Binder substitutions against a MerR regulator from Comamonadaceae

The binder covered a mostly helical surface of the target, a DNA-binding transcriptional regulator of the MerR family from Comamonadaceae. The patch ran along a helix bearing glutamines and aliphatic side chains and extended to a nearby loop and a tryptophan. An 86-residue minibinder faced it with its third and fourth helices. All structures and binding effects here were computed rather than measured, and could be mistaken.

Target sequence: MRIGELARRTGTTPKALRLYEARGLLGTVARAGSYRQYGEQDVVQVQLIRQAQALGFRLSQLDGLNALHTPAGWTHIATLVATRRAAVARELERLQALAHELATLEAQLHTCDSHPLHLPCAA

Starting binder sequence: EKKIIKKYAKKFEKFFKKIRKEYGPDDEELKKAQKEFKKLAKEAESKRALLILFNINFLFFLYKLGGLSDDIAKEGNKLYDEMKNQ

Modelled complex:
Amino acid sequence: MRIGELARRTGTTPKALRLYEARGLLGTVARAGSYRQYGEQDVVQVQLIRQAQALGFRLSQLDGLNALHTPAGWTHIATLVATRRAAVARELERLQALAHELATLEAQLHTCDSHPLHLPCAA
Amino acid sequence: EKKIIKKYAKKFEKFFKKIRKEYGPDDEELKKAQKEFKKLAKEAESKRALLILFNINFLFFLYKLGGLSDDIAKEGNKLYDEMKNQ
């Protein structure tokens, strides 16, 4: 199949597919004359890249996907997942702290609505 | 959605078992990969996690079997899409 059909099949764009190829994430792409030819294995690869991106991985973090057929590749994937999980945990803590700050501010503003000329009115 | 995840974990395992028995019945690495997939798929808690595990293991099978026919790759991609559209 050509790049346009692969993009439609996988819900992406030809521009994104060329970027994946440039980063070595699609392997060597066969050609028919001057045109790139893609197969069903490329559908599998692109779907995996897109699911990883949905989990928040950047393309620079996916260079190990080509080694999935090795024990080192499995260890690499486990490390990538653990690292991403730790990053998400840190962001969750940050967002929880921010939510607390906003709740405190909201309470102060409602108290000040009772006393518009004296801010902060009650703590 | 747990019910759908369990349904497709079984379908995906059957797909890999079928391929291994037909194209690599004595390949110990494929036997190991099938067993590991079964364990991981049973513990999957989301549709996305199961689909990722499926394609990781699917790429491993495609590599070890020296580029399976487009018909087998189409069968696997059909199962992927079937679950994705649940």

Each design was made from, and compared with, the parent sequence, meaning the best one up to that point. All substitutions were in the binder.

Design 1. The substitution p.Ile52Leu changed a third-helix residue that lay against target Gln51 and Leu55. Relative to the parent sequence, it was predicted to bind about the same, and it was not kept. Leucine touched only target Gln51, which also gained hydrogen bonds from binder Asn55 and the backbone of binder Leu51. The lost contact may have been minor, or offset by these bonds.

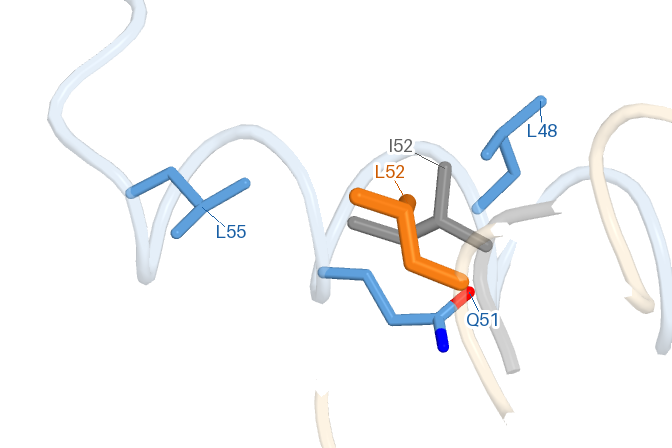
The p.Ile52Leu substitution near target Leu48, Gln51 and Leu55, with the old side chain gray, the new one orange and target residues blue. The close-ups each come from a single predicted structure, whose polar contacts are dashed; a bond that most other predictions lack is treated as absent in the text.

Design 2. In p.Leu59Glu, an acid replaced a third-helix leucine resting on target Val44 and Gln45. Following this substitution, the target was expected to be bound far more weakly, and the parent sequence stayed. No reliable bound arrangement emerged. A likely reason was the cost of stripping water from a charged group in a partly nonpolar site.

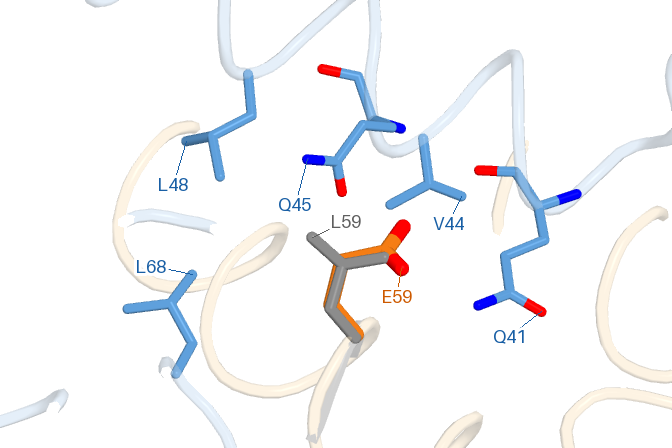
The p.Leu59Glu variant laid onto its parent's pose, with target Gln41, Val44, Gln45, Leu48 and Leu68.

Design 3. The substitution p.Lys74Met removed the charge from a fourth-helix residue lying against target Glu40. Under this change, predicted affinity hardly moved, and lysine was retained. Methionine leaned on the same glutamate, suggesting that the positive charge had contributed little.

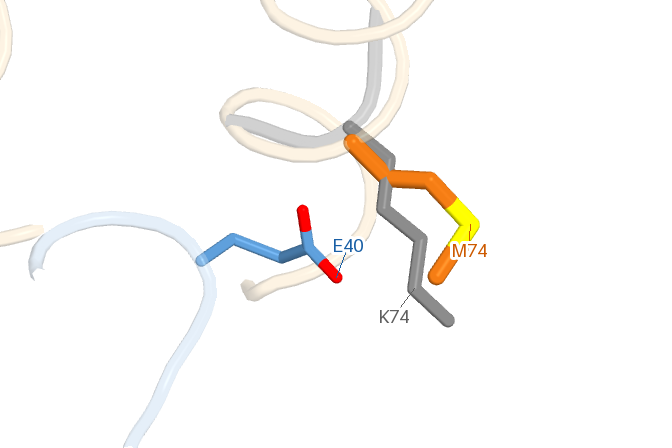
The p.Lys74Met substitution beside target Glu40.

Design 4. Near the end of the fourth helix, p.Lys84Glu reversed the charge of a residue that only grazed target Gln47. Compared with the parent sequence, this design was predicted to bind better, and it became the new parent. Glutamate formed a salt bridge with target Arg50 and a hydrogen bond with target Gln51. The gain could have come from these bonds, from removing a positive charge near the arginine, or both.

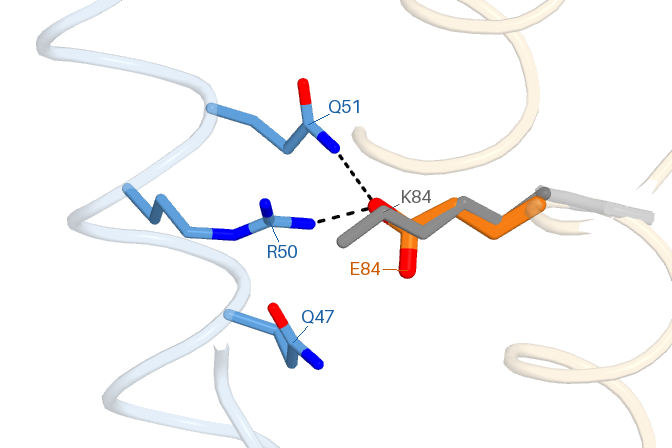
The p.Lys84Glu substitution with target Gln47, Arg50 and Gln51.

Design 5. This design combined p.Asn55Trp, p.Ile56Val and p.Tyr63Phe in the third helix. Binder Asn55 had touched target Val44 and hydrogen-bonded to its backbone, binder Ile56 had met target Leu48, Leu68 and Trp74, and binder Tyr63 had rested on target His69. After these substitutions, the target was expected to be held far less tightly, and all were dropped. The complex could not be modelled with confidence. Tryptophan may have been too bulky, or valine too small, but no single substitution could be blamed.

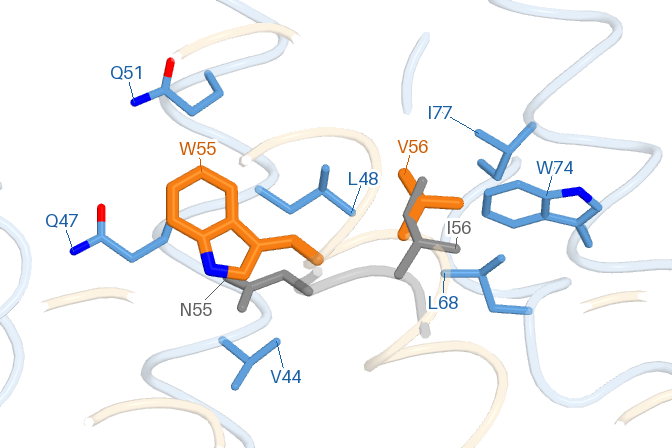
The p.Asn55Trp and p.Ile56Val substitutions with target Val44, Gln47, Leu48, Gln51, Leu68, Trp74 and Ile77.

Design 6. The substitution p.Ile52Val shortened a side chain that, in the current parent, contacted target Leu48 and Gln51. With valine, computed affinity stayed about level, and the parent sequence was unchanged. Only the contact with target Gln51 remained, so the extra reach of isoleucine appeared dispensable.

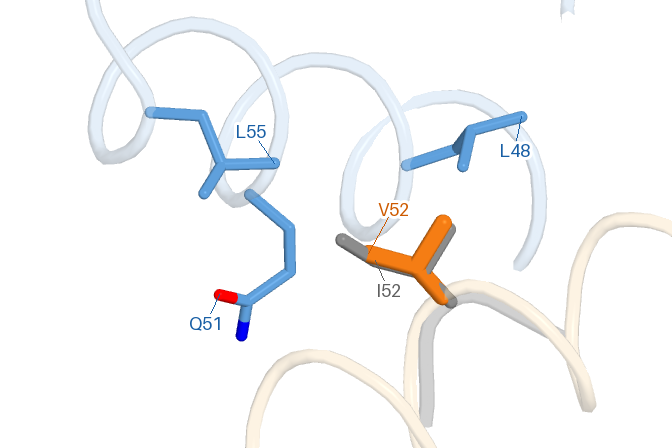
The p.Ile52Val substitution with target Leu48, Gln51 and Leu55.

Design 7. In p.Asn55Leu, a nonpolar residue of similar size replaced the asparagine that touched target Val44 and bonded to its backbone. Relative to the parent sequence, predicted binding improved, and the substitution was carried forward with Glu84. Leucine nestled against target Val44, Gln47 and Leu48, while binder Arg48 stopped packing against target Gln51. Covering this nonpolar patch was apparently worth more than the hydrogen bond.

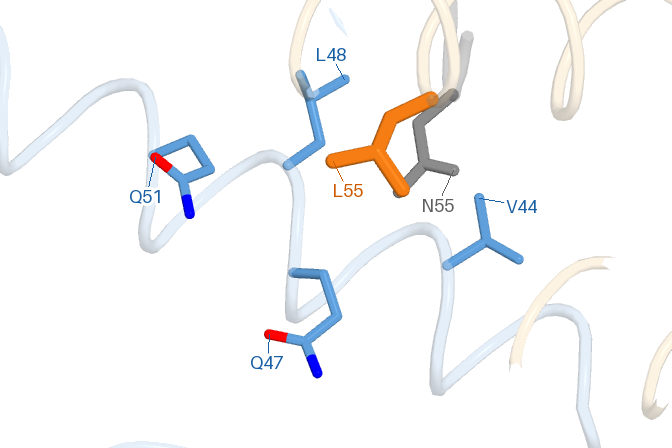
The p.Asn55Leu substitution with target Val44, Gln47, Leu48 and Gln51.

Design 8. The substitutions p.Ile52Leu, p.Leu55Gln and p.Ile56Leu were made together. Binder Ile52 had touched target Gln51 and Leu55; binder Leu55, target Val44, Gln47 and Leu48; and binder Ile56, target Leu48, Trp74 and Ile77. Following these changes, the target was predicted to be bound much more weakly, and none was kept. Binder Leu52 shifted to target Leu48, binder Leu56 added target Leu68, and binder Tyr63 bonded to target Gln45. Binder Gln55 restored the backbone bond to target Val44 but lost target Gln47. Returning an amide to this nonpolar patch was a plausible cause, although it was not tested alone.

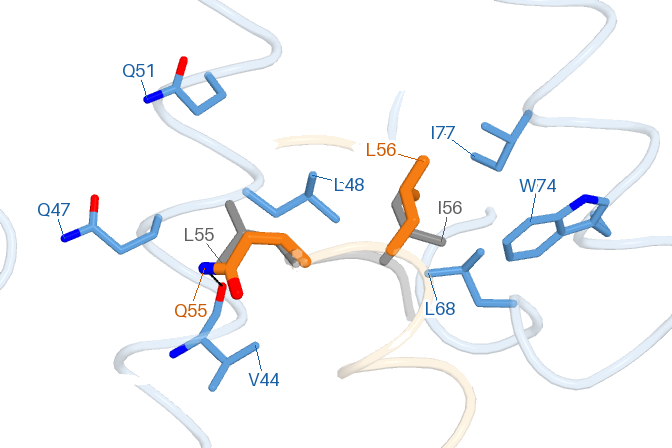
The p.Ile56Leu and p.Leu55Gln substitutions with target Val44, Gln47, Leu48, Gln51, Leu68, Trp74 and Ile77.

Design 9. The substitution p.Asn57Phe put an aromatic ring at a third-helix position with no consistent target contact. Under this change, modelled affinity was essentially unaltered, and the parent sequence stood. The ring reached target Trp74, but that contact alone evidently added little.

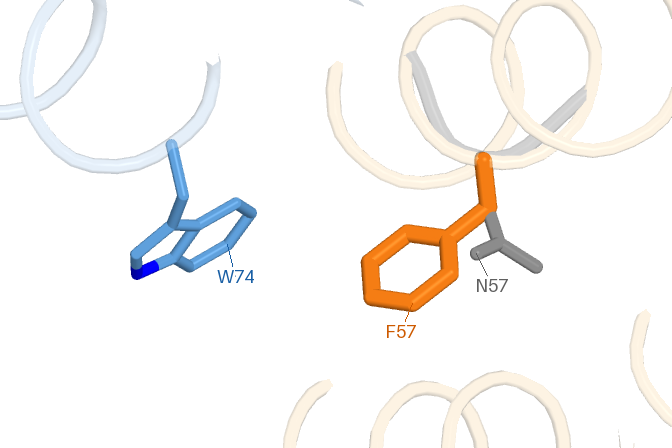
The p.Asn57Phe substitution beside target Trp74.

Design 10. The substitution p.Ile52Val was tried again, now in the parent carrying binder Leu55, where the isoleucine touched target Gln51 and Leu55. Against this parent sequence, it was predicted to bind about equally well and was not adopted. Valine again touched only target Gln51, consistent with a position tolerant of modest changes in shape.

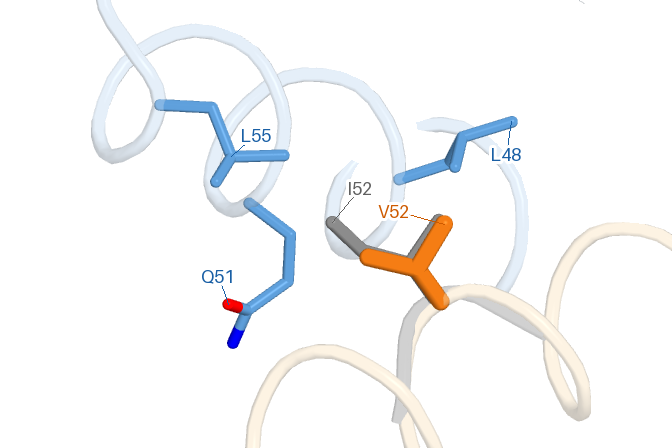
The p.Ile52Val substitution near target Leu48, Gln51 and Leu55.

Design 11. In p.Tyr80Ile, the fourth helix lost a tyrosine that lay on target Gln47 and hydrogen-bonded to target Gln51. After this substitution, the target was expected to be bound far more poorly, so tyrosine stayed. No dependable binding pose was found. Isoleucine offered neither the broad ring nor the hydroxyl, and either loss could have mattered.

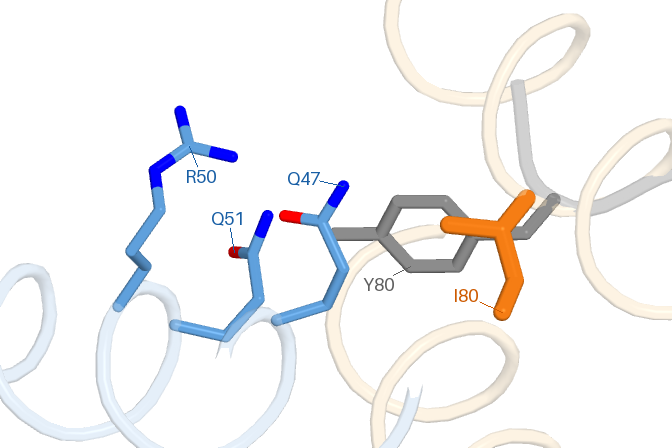
The p.Tyr80Ile variant laid onto its parent's pose, with target Gln47, Arg50 and Gln51.

Design 12. This design joined p.Ile52Leu, p.Phe60Leu and p.Leu62Val in the third helix. The old residues had touched, respectively, target Gln51 and Leu55, target His69, and target Gln41. Under these substitutions, predicted affinity fell, and the design was set aside. Binder Leu52 and Val62 kept their predecessors' partners, binder Leu60 traded target His69 for Trp74, and binder Leu59 gained target Leu68. Since p.Ile52Leu had been neutral earlier, the smaller side chains at 60 and 62 were the likelier causes, though their effects could not be separated.

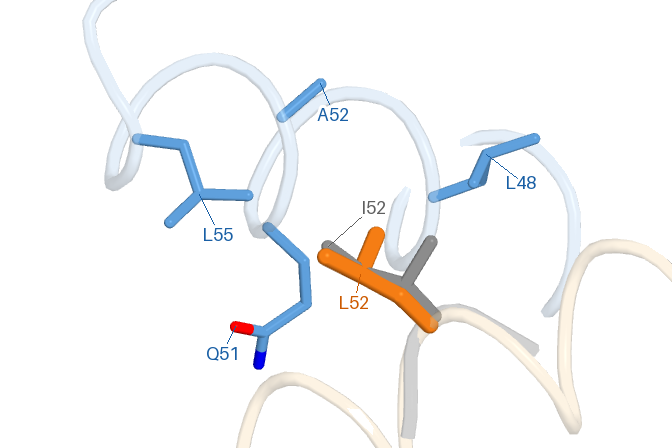
The p.Ile52Leu substitution with target Leu48, Gln51, Ala52 and Leu55.

Design 13. Here p.Ile52Val, p.Ile56Leu and p.Asn57Phe were combined. Binder Ile52 had touched target Gln51 and Leu55, binder Ile56 had touched target Leu48, Trp74 and Ile77, and binder Asn57 had lacked a regular partner. Relative to the parent sequence, the combination was predicted to bind better, and all three were carried forward. Binder Val52 kept target Gln51, binder Leu56 added target Leu68, and binder Phe57 met target Trp74. Nearby, binder Leu59 gained target Leu68, binder Phe60 gained target Trp74, and binder Tyr63 bonded to target Gln45. The valine and phenylalanine had each been neutral alone, so Leu56 or the combination may have improved the fit around the tryptophan.

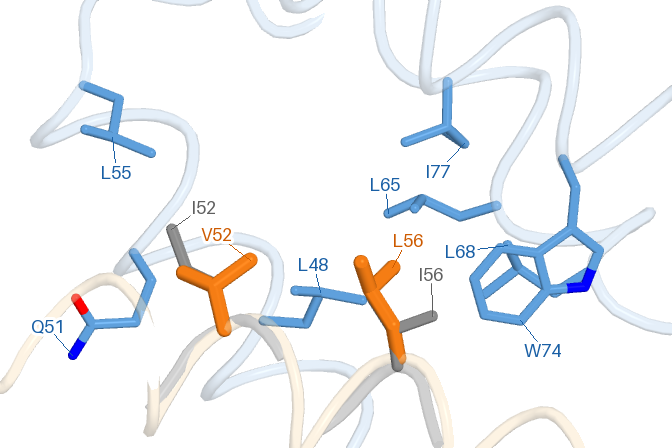
The p.Ile56Leu and p.Ile52Val substitutions with target Leu48, Gln51, Leu55, Leu65, Leu68, Trp74 and Ile77.

Design 14. The substitutions were p.Leu56Phe, p.Phe58Val and p.Lys74Tyr. Binder Leu56 had sat among target Leu48, Leu68, Trp74 and Ile77, binder Phe58 against target Val44, and binder Lys74 against target Glu40. Following these changes, the target was expected to be bound less well, and the parent sequence was retained. Binder Val58 and Tyr74 kept the same partners, but binder Phe56 and Phe60 both lost target Trp74. Binder Leu62 left target Val44 and binder Tyr63 lost its bond to target Gln45, although the backbone of binder Leu68 bonded to target Gln41. A ring at 56 may have disturbed the packing, but the accompanying substitutions left this uncertain.

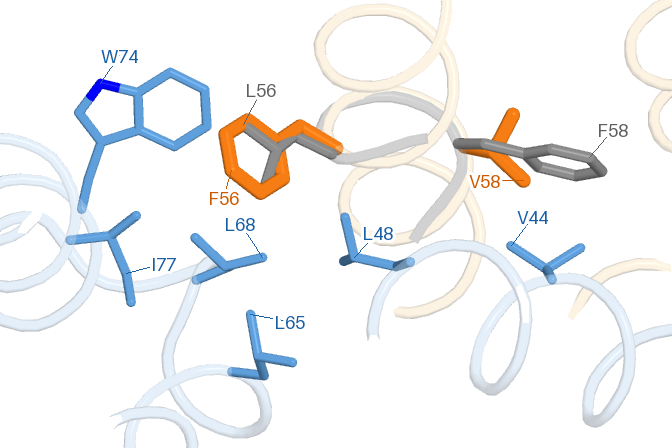
The p.Leu56Phe and p.Phe58Val substitutions with target Val44, Leu48, Leu65, Leu68, Trp74 and Ile77.

Design 15. In p.Lys74His, histidine replaced the lysine lying against target Glu40. Under this substitution, computed affinity showed no clear change, and lysine remained. Histidine kept the contact and added a hydrogen bond to the glutamate, which may simply have replaced a bond to water.

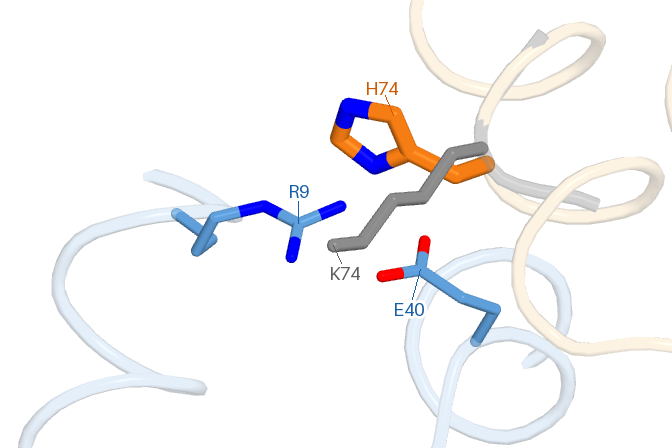
The p.Lys74His substitution with target Arg9 and Glu40.

Design 16. The substitution p.Leu55Phe enlarged the binder residue resting on target Val44, Gln47 and Leu48. Compared with the parent sequence, it was predicted to bind worse and was discarded. The ring kept those partners, and binder Arg48, Leu51 and Asp70 gained contacts with target Ala54, Gln51 and Glu40, respectively. However, binder Val52 left target Gln51, and the hydrogen bonds from binder Tyr63 to target Gln45 and binder Tyr80 to target Gln51 disappeared. The extra bulk probably shifted the binder out of its earlier fit.

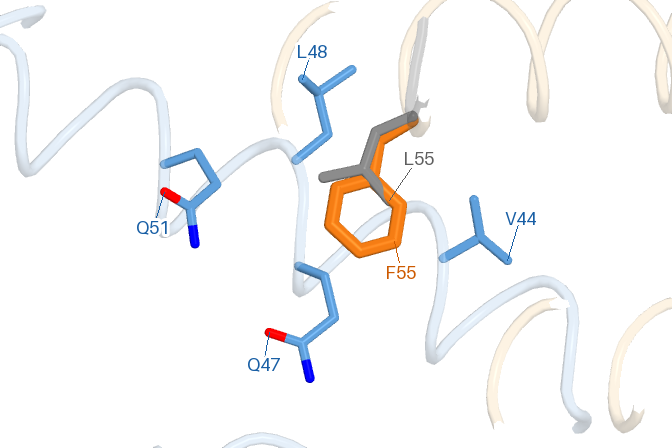
The p.Leu55Phe substitution with target Val44, Gln47, Leu48 and Gln51.

Design 17. This design combined p.Ala49Leu, p.Leu59Gln and p.Phe60Tyr in the third helix. Binder Ala49 had made no lasting target contact, binder Leu59 had touched target Val44, Gln45, Leu48 and Leu68, and binder Phe60 had touched target His69 and Trp74. After these substitutions, the target was expected to be bound about as well as before, and the parent sequence stayed. Binder Leu49 found no steady partner, and binder Tyr60 kept the old ones. Binder Gln59 retained the nonpolar contacts and hydrogen-bonded to target Gln41 and Gln45. Binder Tyr63 switched its bond from target Gln45 to the backbone of target Leu65, binder Lys64 stopped packing on target His69, and binder Glu84 lost its bond to target Gln51. Tolerance of glutamine here suggested that charge had been the difficulty in design 2.

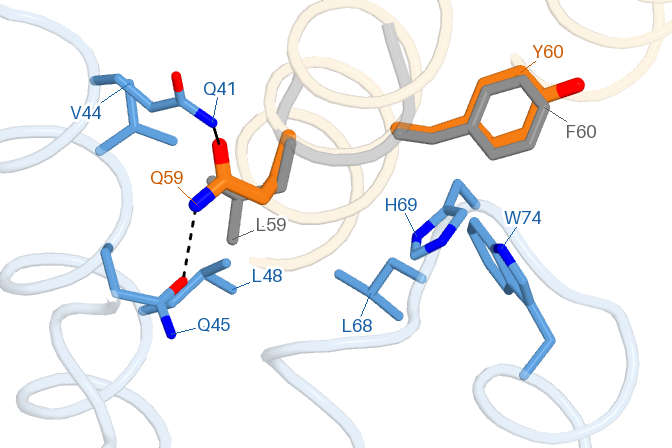
The p.Leu59Gln and p.Phe60Tyr substitutions with target Gln41, Val44, Gln45, Leu48, Leu68, His69 and Trp74.

Design 18. The substitution p.Glu84Gln neutralized the residue that formed a salt bridge with target Arg50 and a hydrogen bond with target Gln51. Under this change, predicted affinity held roughly steady, and glutamate was kept. Glutamine made neither bond and only brushed target Gln51. The gain in design 4 may therefore have owed more to removing lysine than to forming the salt bridge.

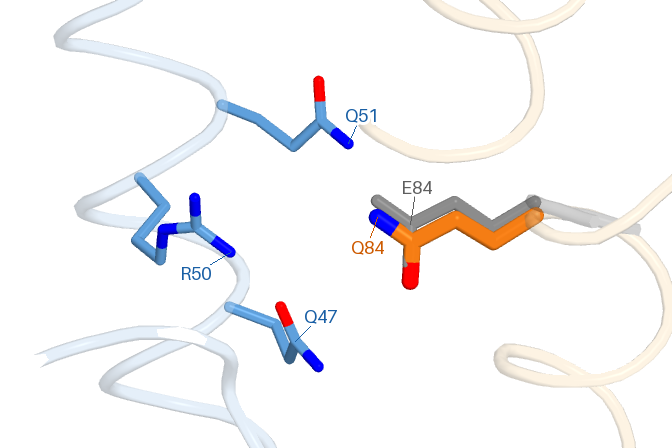
The p.Glu84Gln substitution with target Gln47, Arg50 and Gln51.

The best sequence overall was design 13, carrying p.Ile52Val, p.Asn55Leu, p.Ile56Leu, p.Asn57Phe and p.Lys84Glu. It was predicted to bind far better than the starting binder, with a confidently modelled interface.

Final binder sequence: EKKIIKKYAKKFEKFFKKIRKEYGPDDEELKKAQKEFKKLAKEAESKRALLVLFLLFFLFFLYKLGGLSDDIAKEGNKLYDEMENQ

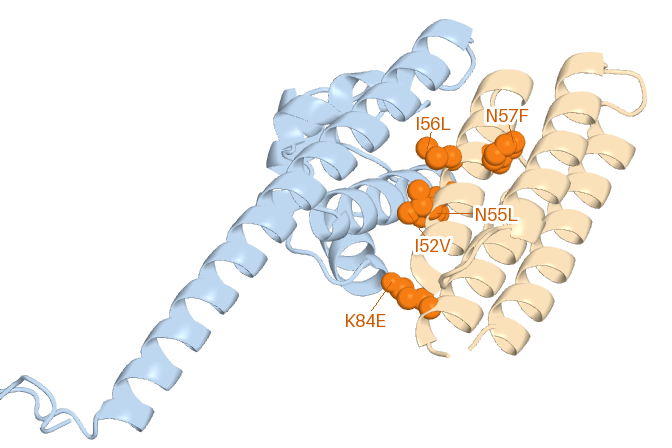
The final complex, with the target pale blue, the binder pale orange and side chains differing from the start as orange spheres.

The predictions favored a close-fitting nonpolar face on the binder's third helix, covering target Val44, Leu48, Leu68, Trp74 and Ile77. Leucine was the preferred residue at binder position 55, ahead of asparagine and phenylalanine. Leucine at 56 and phenylalanine at 57 were favored together with valine at 52. Binder position 59 suited an uncharged side chain, either leucine or, in one combination, glutamine. Aromatic residues at binder positions 58, 60 and 63, and leucine at 62, stayed in the best design, though none was tested alone.

On the fourth helix, the predictions favored binder Tyr80 against target Gln47 and Gln51, and glutamate or glutamine at 84 near target Arg50. Binder Asn77 bonded to target Glu40 but was never varied, while binder positions 52 and 74 tolerated several side chains. The choices to avoid, as modelled, were glutamate at binder position 59, isoleucine at 80, lysine at 84 and phenylalanine at 55, and probably also tryptophan or glutamine at 55.